The target is an FeS cluster biogenesis domain-containing protein from Dehalococcoidia bacterium DG_22, possibly just one domain of it. Its binding site spans several strands, with neighbouring helices and charged loops. The binder is an antibody Fv, and its residues are labelled heavy or light and numbered sequentially along each chain, not by an antibody scheme. Every structure and binding outcome described here was computed rather than measured.

Target sequence: MVTVTDRATQELRNMLAEASPEEGQTLRLVARAEGGFAVGLDQVRGDDKVVEAGGERVLVIASGLAETLEGAVIDVQETETGPKLTIS

Starting design: VH: QVQLQQSGAEVKKPGESLKISCEASGYNFTDYWIGWVRQMPGKGLEWMGIIDPKDSETRYSPPFQGQVTITADRSITTAYLEWSSLKASDTAMYYCARSDDEDYPTGFDPWGQGTLVTVSS VL: DIQMTQSPDSLAVSLGERATINCESSQTLTFVGMDDNFLAWYQQKPGQPPKLLISWGDIRLSGVPDRFSGSGSGTSFTLTISSLQAEDVAVYYCQQYFIYPLTFGQGTRLEIK

The starting design served as the running best until a variant outranked it.

The first variant was heavy Arg59Trp + light Phe38Tyr + light Ile59Phe. Heavy Arg59 had rested against target Gln43, light Phe38 against target Gly40, and light Ile59 against target Arg32 and Glu34. Predicted engagement of the target waned sharply, and no reliable bound arrangement emerged. Each edit added bulk at an existing contact, so crowding was plausible, but no single edit could be blamed.

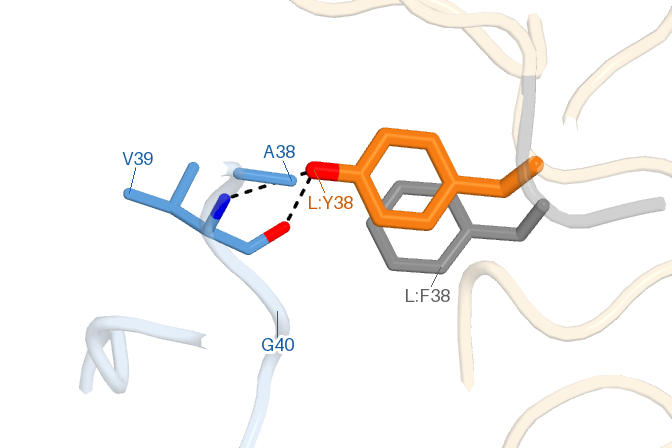
Light Phe38Tyr beside target Ala38, Val39 and Gly40, with the old side chain gray, the new one orange and target residues blue. Throughout, dashed lines are the polar contacts of just the one model drawn; the text counts only contacts that most of the models share.

Next came light Asp36Glu + light Leu61Thr + light Ser62Thr. Light Asp36 had formed a salt bridge with target Arg32, light Leu61 had grazed target Glu34, and light Ser62 had no lasting contact. The edits seemed not to matter for predicted binding. The longer glutamate only brushed target Arg32, Phe37 and Ala38, suggesting that the salt bridge was dispensable.

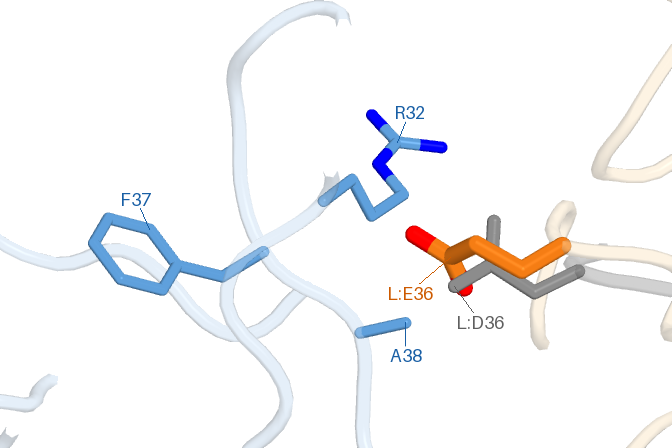
Light Asp36Glu with target Arg32, Phe37 and Ala38.

Heavy Tyr104Glu replaced a ring that lay against target Val30, Gly40 and Leu41 and hydrogen-bonded to the Leu41 backbone. The variant showed essentially unchanged predicted binding. The binder shifted, however: the glutamate met target Ala31, while heavy Glu57 and heavy Arg59 formed salt bridges with target Arg45 and Asp42, respectively. These may have offset the lost ring contacts, so the result did not show that glutamate suited the original spot.

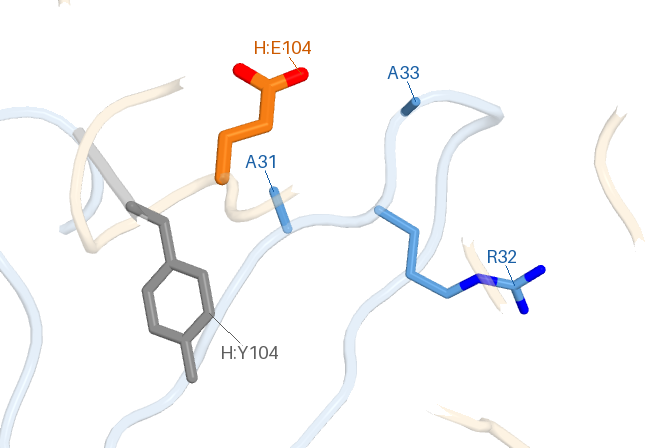
Heavy Tyr104Glu with target Ala31, Arg32 and Ala33, the old binder laid onto the new pose.

Light Val32Phe enlarged a residue that touched target Glu18. It rendered the binder neither more nor less potent in the prediction. The phenylalanine kept that contact and added a hydrogen bond to Glu18 through its own backbone, but a larger hydrophobic group apparently had little to gain beside a charged helix residue.

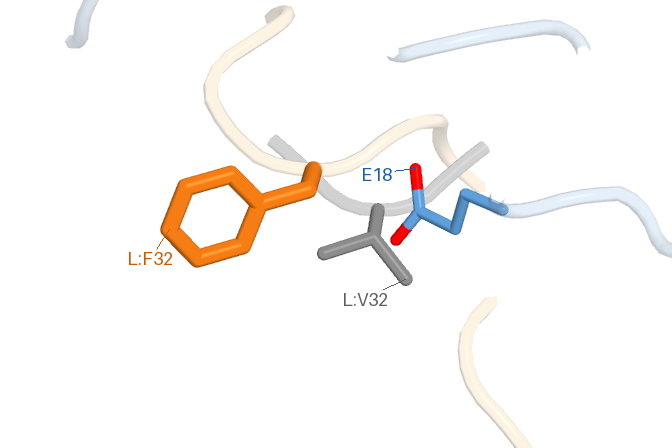
Light Val32Phe beside target Glu18.

Heavy Asp103Tyr altered a CDR-H3 residue that sat against target Ala62. Following this edit, predicted binding was enhanced, and the variant became the running best. The tyrosine reached beyond Ala62 to target Gly64 and Leu65. This uncharged patch probably suited a ring better than a carboxylate, which is costly to pull out of water without a partner.

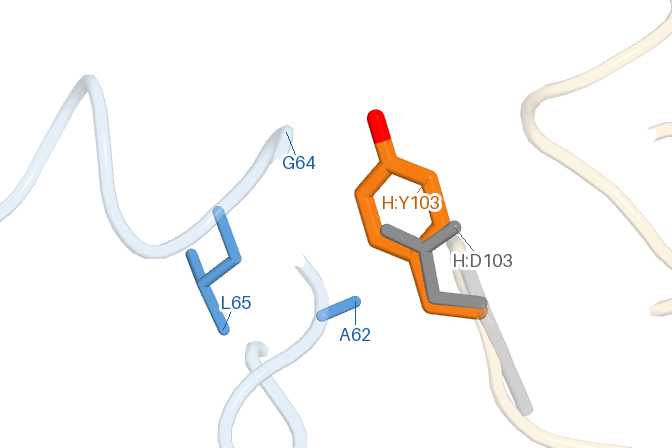
Heavy Asp103Tyr with target Ala62, Gly64 and Leu65.

With heavy Tyr103 carried forward, the next variant was heavy Tyr104Gln + light Trp56Gln. Heavy Tyr104 had contacted target Val30, Gly40, Asp42 and the Leu41 backbone, and light Trp56 had covered target Val30, Arg32 and Ala38. The change hurt predicted binding badly, leaving no dependable model of the complex. Stripping both rings from around target Val30 probably removed too much nonpolar contact. The earlier tolerance of heavy Glu104 cast suspicion on losing the tryptophan, though that edit was never tried alone.

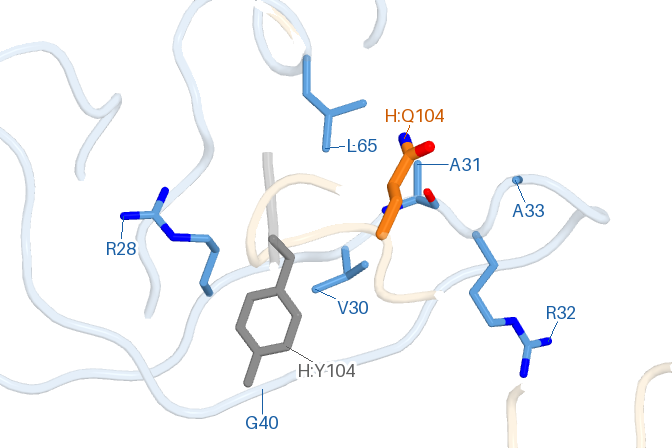
Heavy Tyr104Gln near target Val30, Arg32 and Gly40, the variant laid onto the earlier design's pose.

In light Ile59Leu + light Ile99Phe, the first position had touched target Arg32 and Glu34, while the second had no regular partner. Modelled engagement persisted at about the same level. The leucine kept only the Arg32 contact and the phenylalanine reached target Leu41, an exchange that brought no evident net benefit.

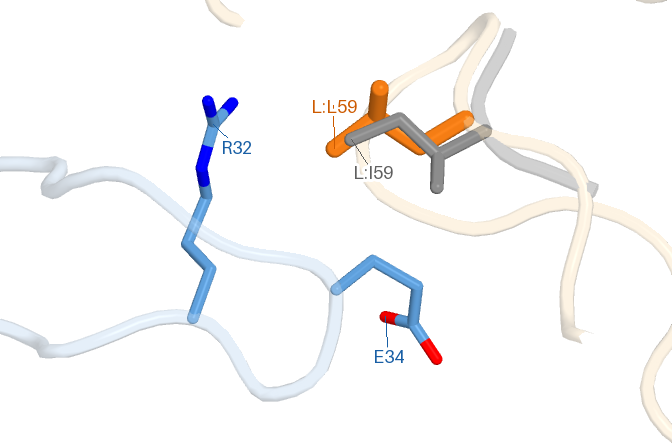
Light Ile59Leu with target Arg32 and Glu34.

Heavy Tyr104Phe + light Ile99Arg removed the hydroxyl from the ring that lay over target Val30 and Gly40 and bonded to the Leu41 backbone, and put a charge at the unengaged light position. The pair appeared to help predicted binding, and both edits entered the running best. Heavy Phe104 still covered Val30 and Gly40 without the hydrogen bond, while light Arg99 bonded to the backbone of target Ala19. Arginine's long reach and hydrogen-bond donors may have suited that helix end, but the two contributions were not separated.

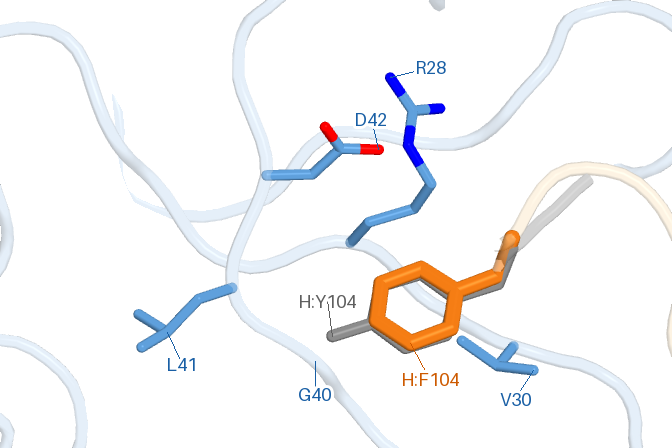
Heavy Tyr104Phe with target Arg28, Val30, Gly40, Leu41 and Asp42.

Heavy Asp100Pro + heavy Phe104Ile changed an aspartate lying near the like charge of target Glu34, along with the ring on target Val30 and Gly40. This variant showed poorer predicted binding. The proline skimmed target Ala33 and the isoleucine kept the ring's partners, but heavy Asp52 lost its salt bridge to target Arg45, even as heavy Glu57 gained one. Proline may have distorted CDR-H3, or isoleucine may have fitted less well, outweighing any relief of repulsion.

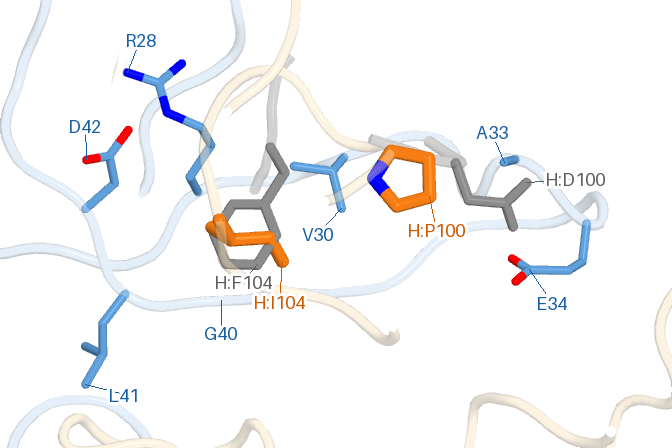
Heavy Asp100Pro and heavy Phe104Ile with target Val30, Ala33, Glu34 and Gly40.

The following variant was heavy Thr106Ser + light Phe31Ile + light Phe38His. Heavy Thr106 had no persistent target contact, light Phe31 spread across target Met15, Ala19, Leu27, Val39, Gly40 and Leu41, and light Phe38 lay on target Gly40. The edits rendered the binder more potent in the prediction, and all were carried into the running best.

Heavy Ser106 remained unengaged, and light Ile31 retained target Met15, Val39 and Gly40. Light His38 stayed on Gly40 and added a hydrogen bond to the Val39 backbone. Nearby, light Gly33 made a backbone-to-backbone bond with target Leu85, and light Met34 moved from target Met15 to Phe37 and Ala38. CDR-L1 seemed to have settled more closely against the strands, though no edit could take sole credit.

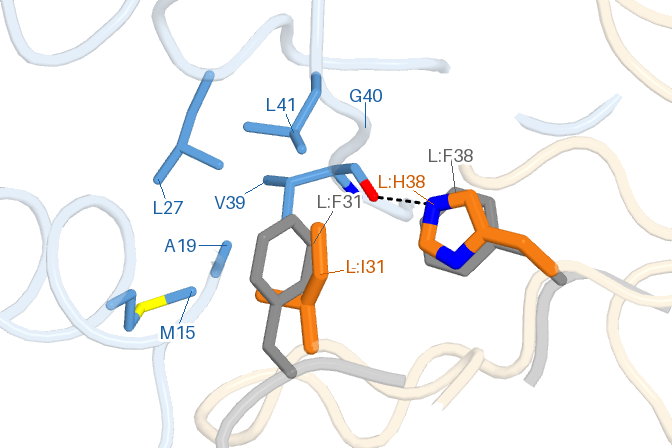
Light Phe31Ile and light Phe38His with target Met15, Ala19, Leu27, Val39, Gly40 and Leu41.

Heavy Lys54Thr shortened a side chain that only just reached target Asp47. After the edit, computed binding was effectively unaltered. The threonine had no stable contact, suggesting that the glancing approach of opposite charges had contributed little.

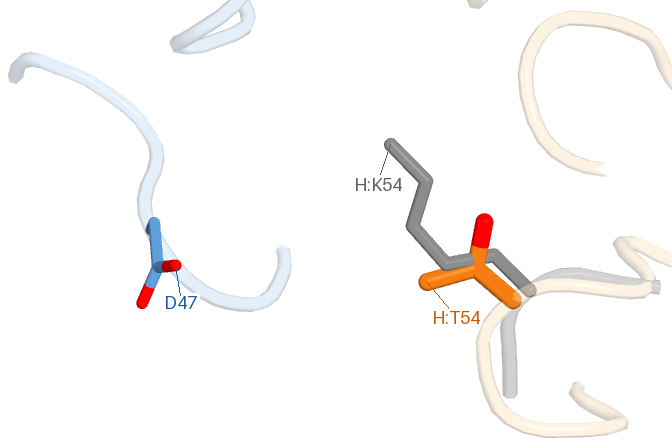
Heavy Lys54Thr near target Asp47.

Light Ser62Ala + light Phe98Ile changed a serine whose backbone bonded to target Glu34 and a ring resting on target Leu41. The change was neutral for predicted binding. Both replacements made only faint contact with those partners, which implied that neither peripheral interaction was essential.

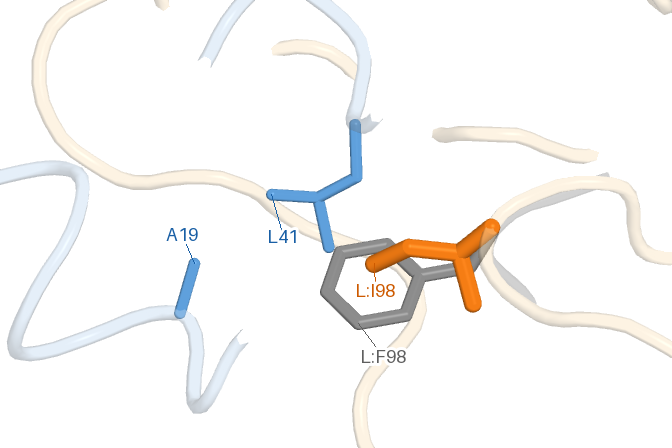
Light Phe98Ile with target Ala19 and Leu41.

Heavy Pro105Tyr + light Arg99Met replaced a proline that grazed target Asp42 and an arginine now bonded to the backbones of target Ala19 and Ser20. Predicted engagement fell steeply. The tyrosine lay against Asp42 and bonded to the target Leu41 backbone, but the methionine merely brushed target Glu22, and light Asp36 lost a bond to the target Val39 backbone. Losing the arginine's bonds may have mattered, although earlier designs had managed without them. The proline may also have held CDR-H3 in shape.

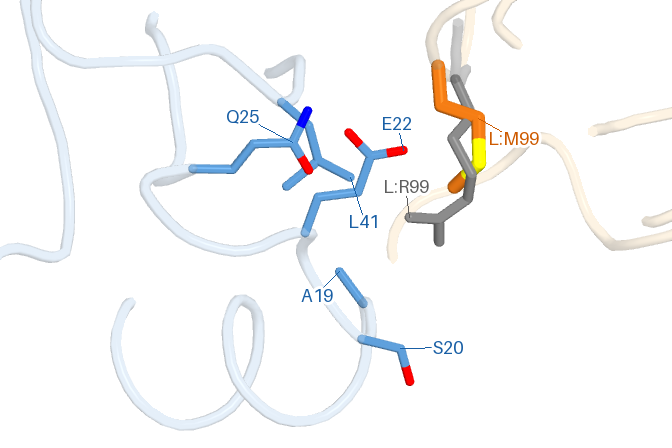
Light Arg99Met with target Ala19, Ser20, Glu22, Gln25 and Leu41.

Light Asp35Phe + light Ile59Leu altered a salt-bridge partner of target Lys84 and the residue against target Arg32 and Glu34. The pair seemed to make little difference to modelled binding. The phenylalanine found target Thr81 instead, and the leucine kept both contacts. The salt bridge was apparently dispensable or offset by the new packing.

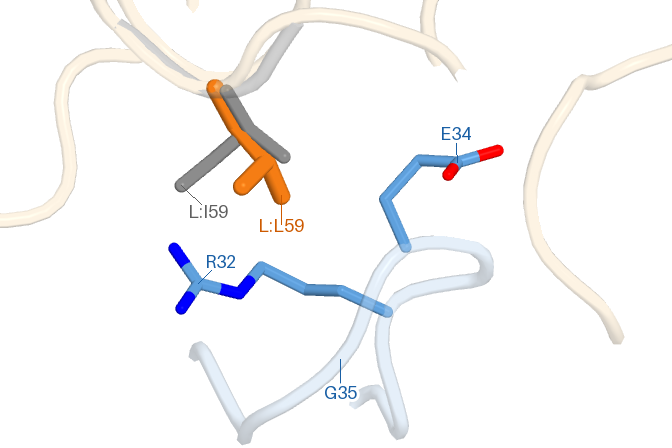
Light Ile59Leu with target Arg32, Glu34 and Gly35.

Heavy Tyr103Leu removed the ring lying on target Ala62 and Gly64. The variant showed about the same predicted binding, although the leucine made only marginal contact with target Arg28, Asp42 and Ala62. This put the earlier gain in a different light: removing the aspartate may have mattered more than adding a ring.

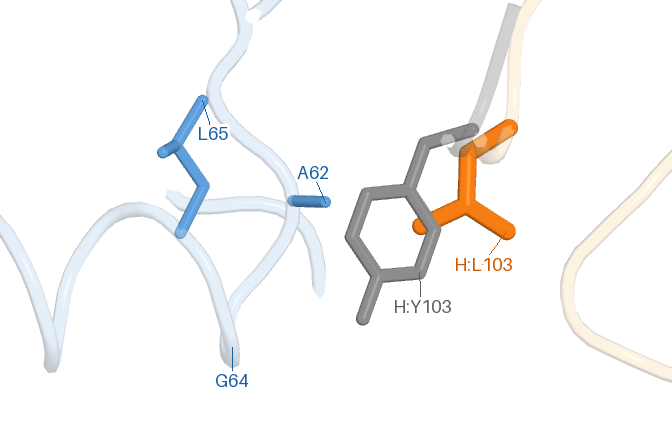
Heavy Tyr103Leu with target Ala62, Gly64 and Leu65.

Another variant was heavy Phe104Tyr + light Ile31Phe + light His38Leu. Heavy Phe104 had covered target Val30 and Gly40, light Ile31 had touched target Met15, Val39 and Gly40, and light His38 had bonded to the Val39 backbone. The edits left the binder's predicted potency about where it was. The leucine made no such bond, and light Gly33 lost its link to target Leu85. However, the tyrosine regained the target Leu41 backbone, the phenylalanine spread to target Ala19, Leu27 and Leu41, and heavy Arg59 paired with target Glu22. The gains plausibly balanced the losses.

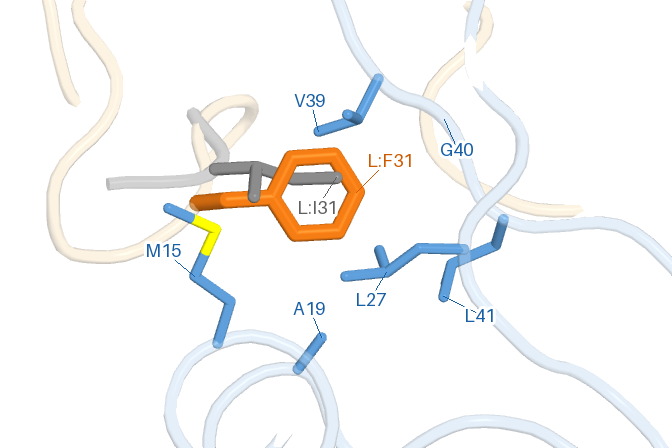
Light Ile31Phe with target Met15, Ala19, Leu27, Val39, Gly40 and Leu41.

Light Ile31Phe + light His38Asn revisited the isoleucine beside target Met15 and the histidine bonded to the target Val39 backbone. Following these edits, predicted binding was essentially unaltered. The asparagine preserved that bond, and the phenylalanine covered its broad hydrophobic patch again. Isoleucine and histidine were therefore unlikely to be uniquely suitable.

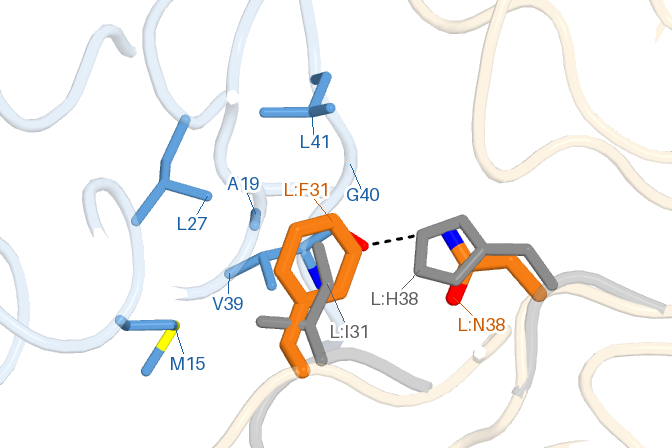
Light Ile31Phe and light His38Asn with target Met15, Ala19, Leu27, Val39, Gly40 and Leu41.

Light Ile31Asp + light His38Met changed the same pair, which had lain against target Met15, Val39 and Gly40. The change severely hurt predicted binding, and no trustworthy placement of the binder resulted. A charge pressed into the hydrophobic patch was the likelier cause, since leucine at light 38 had been tolerated without a hydrogen bond, but the edits were not tested separately.

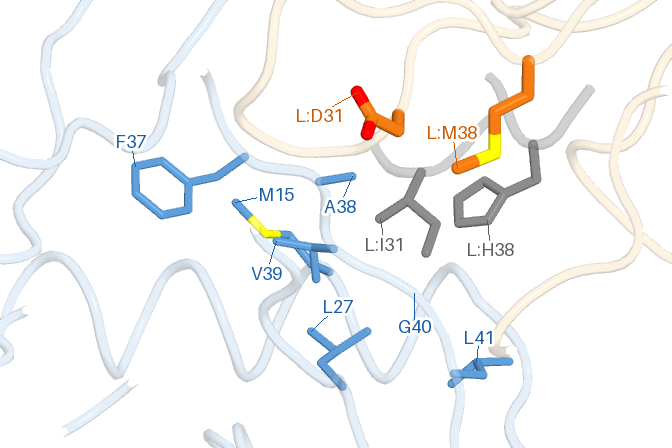
Light Ile31Asp and light His38Met with target Met15, Leu27, Val39, Gly40 and Leu41.

The best design overall carried heavy Asp103Tyr + heavy Tyr104Phe + heavy Thr106Ser + light Phe31Ile + light Phe38His + light Ile99Arg. Its predicted binding was far better than that of the starting design, and its interface was modelled with confidence.

Final design: VH: QVQLQQSGAEVKKPGESLKISCEASGYNFTDYWIGWVRQMPGKGLEWMGIIDPKDSETRYSPPFQGQVTITADRSITTAYLEWSSLKASDTAMYYCARSDDEYFPSGFDPWGQGTLVTVSS VL: DIQMTQSPDSLAVSLGERATINCESSQTLTIVGMDDNHLAWYQQKPGQPPKLLISWGDIRLSGVPDRFSGSGSGTSFTLTISSLQAEDVAVYYCQQYFRYPLTFGQGTRLEIK

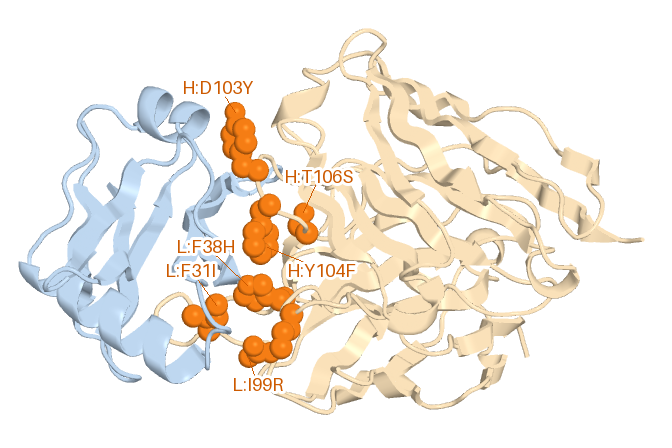
The whole final complex, with the target pale blue, the binder pale orange and side chains that differ from the start as orange spheres.

For this target, the predictions favored nonpolar cover over the strands, supported by hydrogen bonds to the target's backbone. The best designs placed an aromatic ring at heavy 104 and tryptophan at light 56 around target Val30, with isoleucine or phenylalanine at light 31 beside target Val39 and Gly40. Heavy 103 favored an uncharged residue, tyrosine or leucine, near target Ala62. At light 38, histidine or asparagine could bond to the target Val39 backbone, though leucine was tolerated alongside other edits. Arginine at light 99 reached the backbone of target Ala19 and Ser20. Heavy Trp33, Asp52 and Asp55 surrounded target Arg45 but were never edited, so their importance remained untested.

The predictions disfavored aspartate at heavy 103 and, with less certainty because the edits came in groups, a charge at light 31, polar replacement of both central rings, and enlarging several contact residues at once. Variants that added or removed a CDR-H3 proline also fared worse, each alongside another edit. Peripheral contacts with target Glu18, Asp47 and Lys84 offered little predicted gain in the forms tried.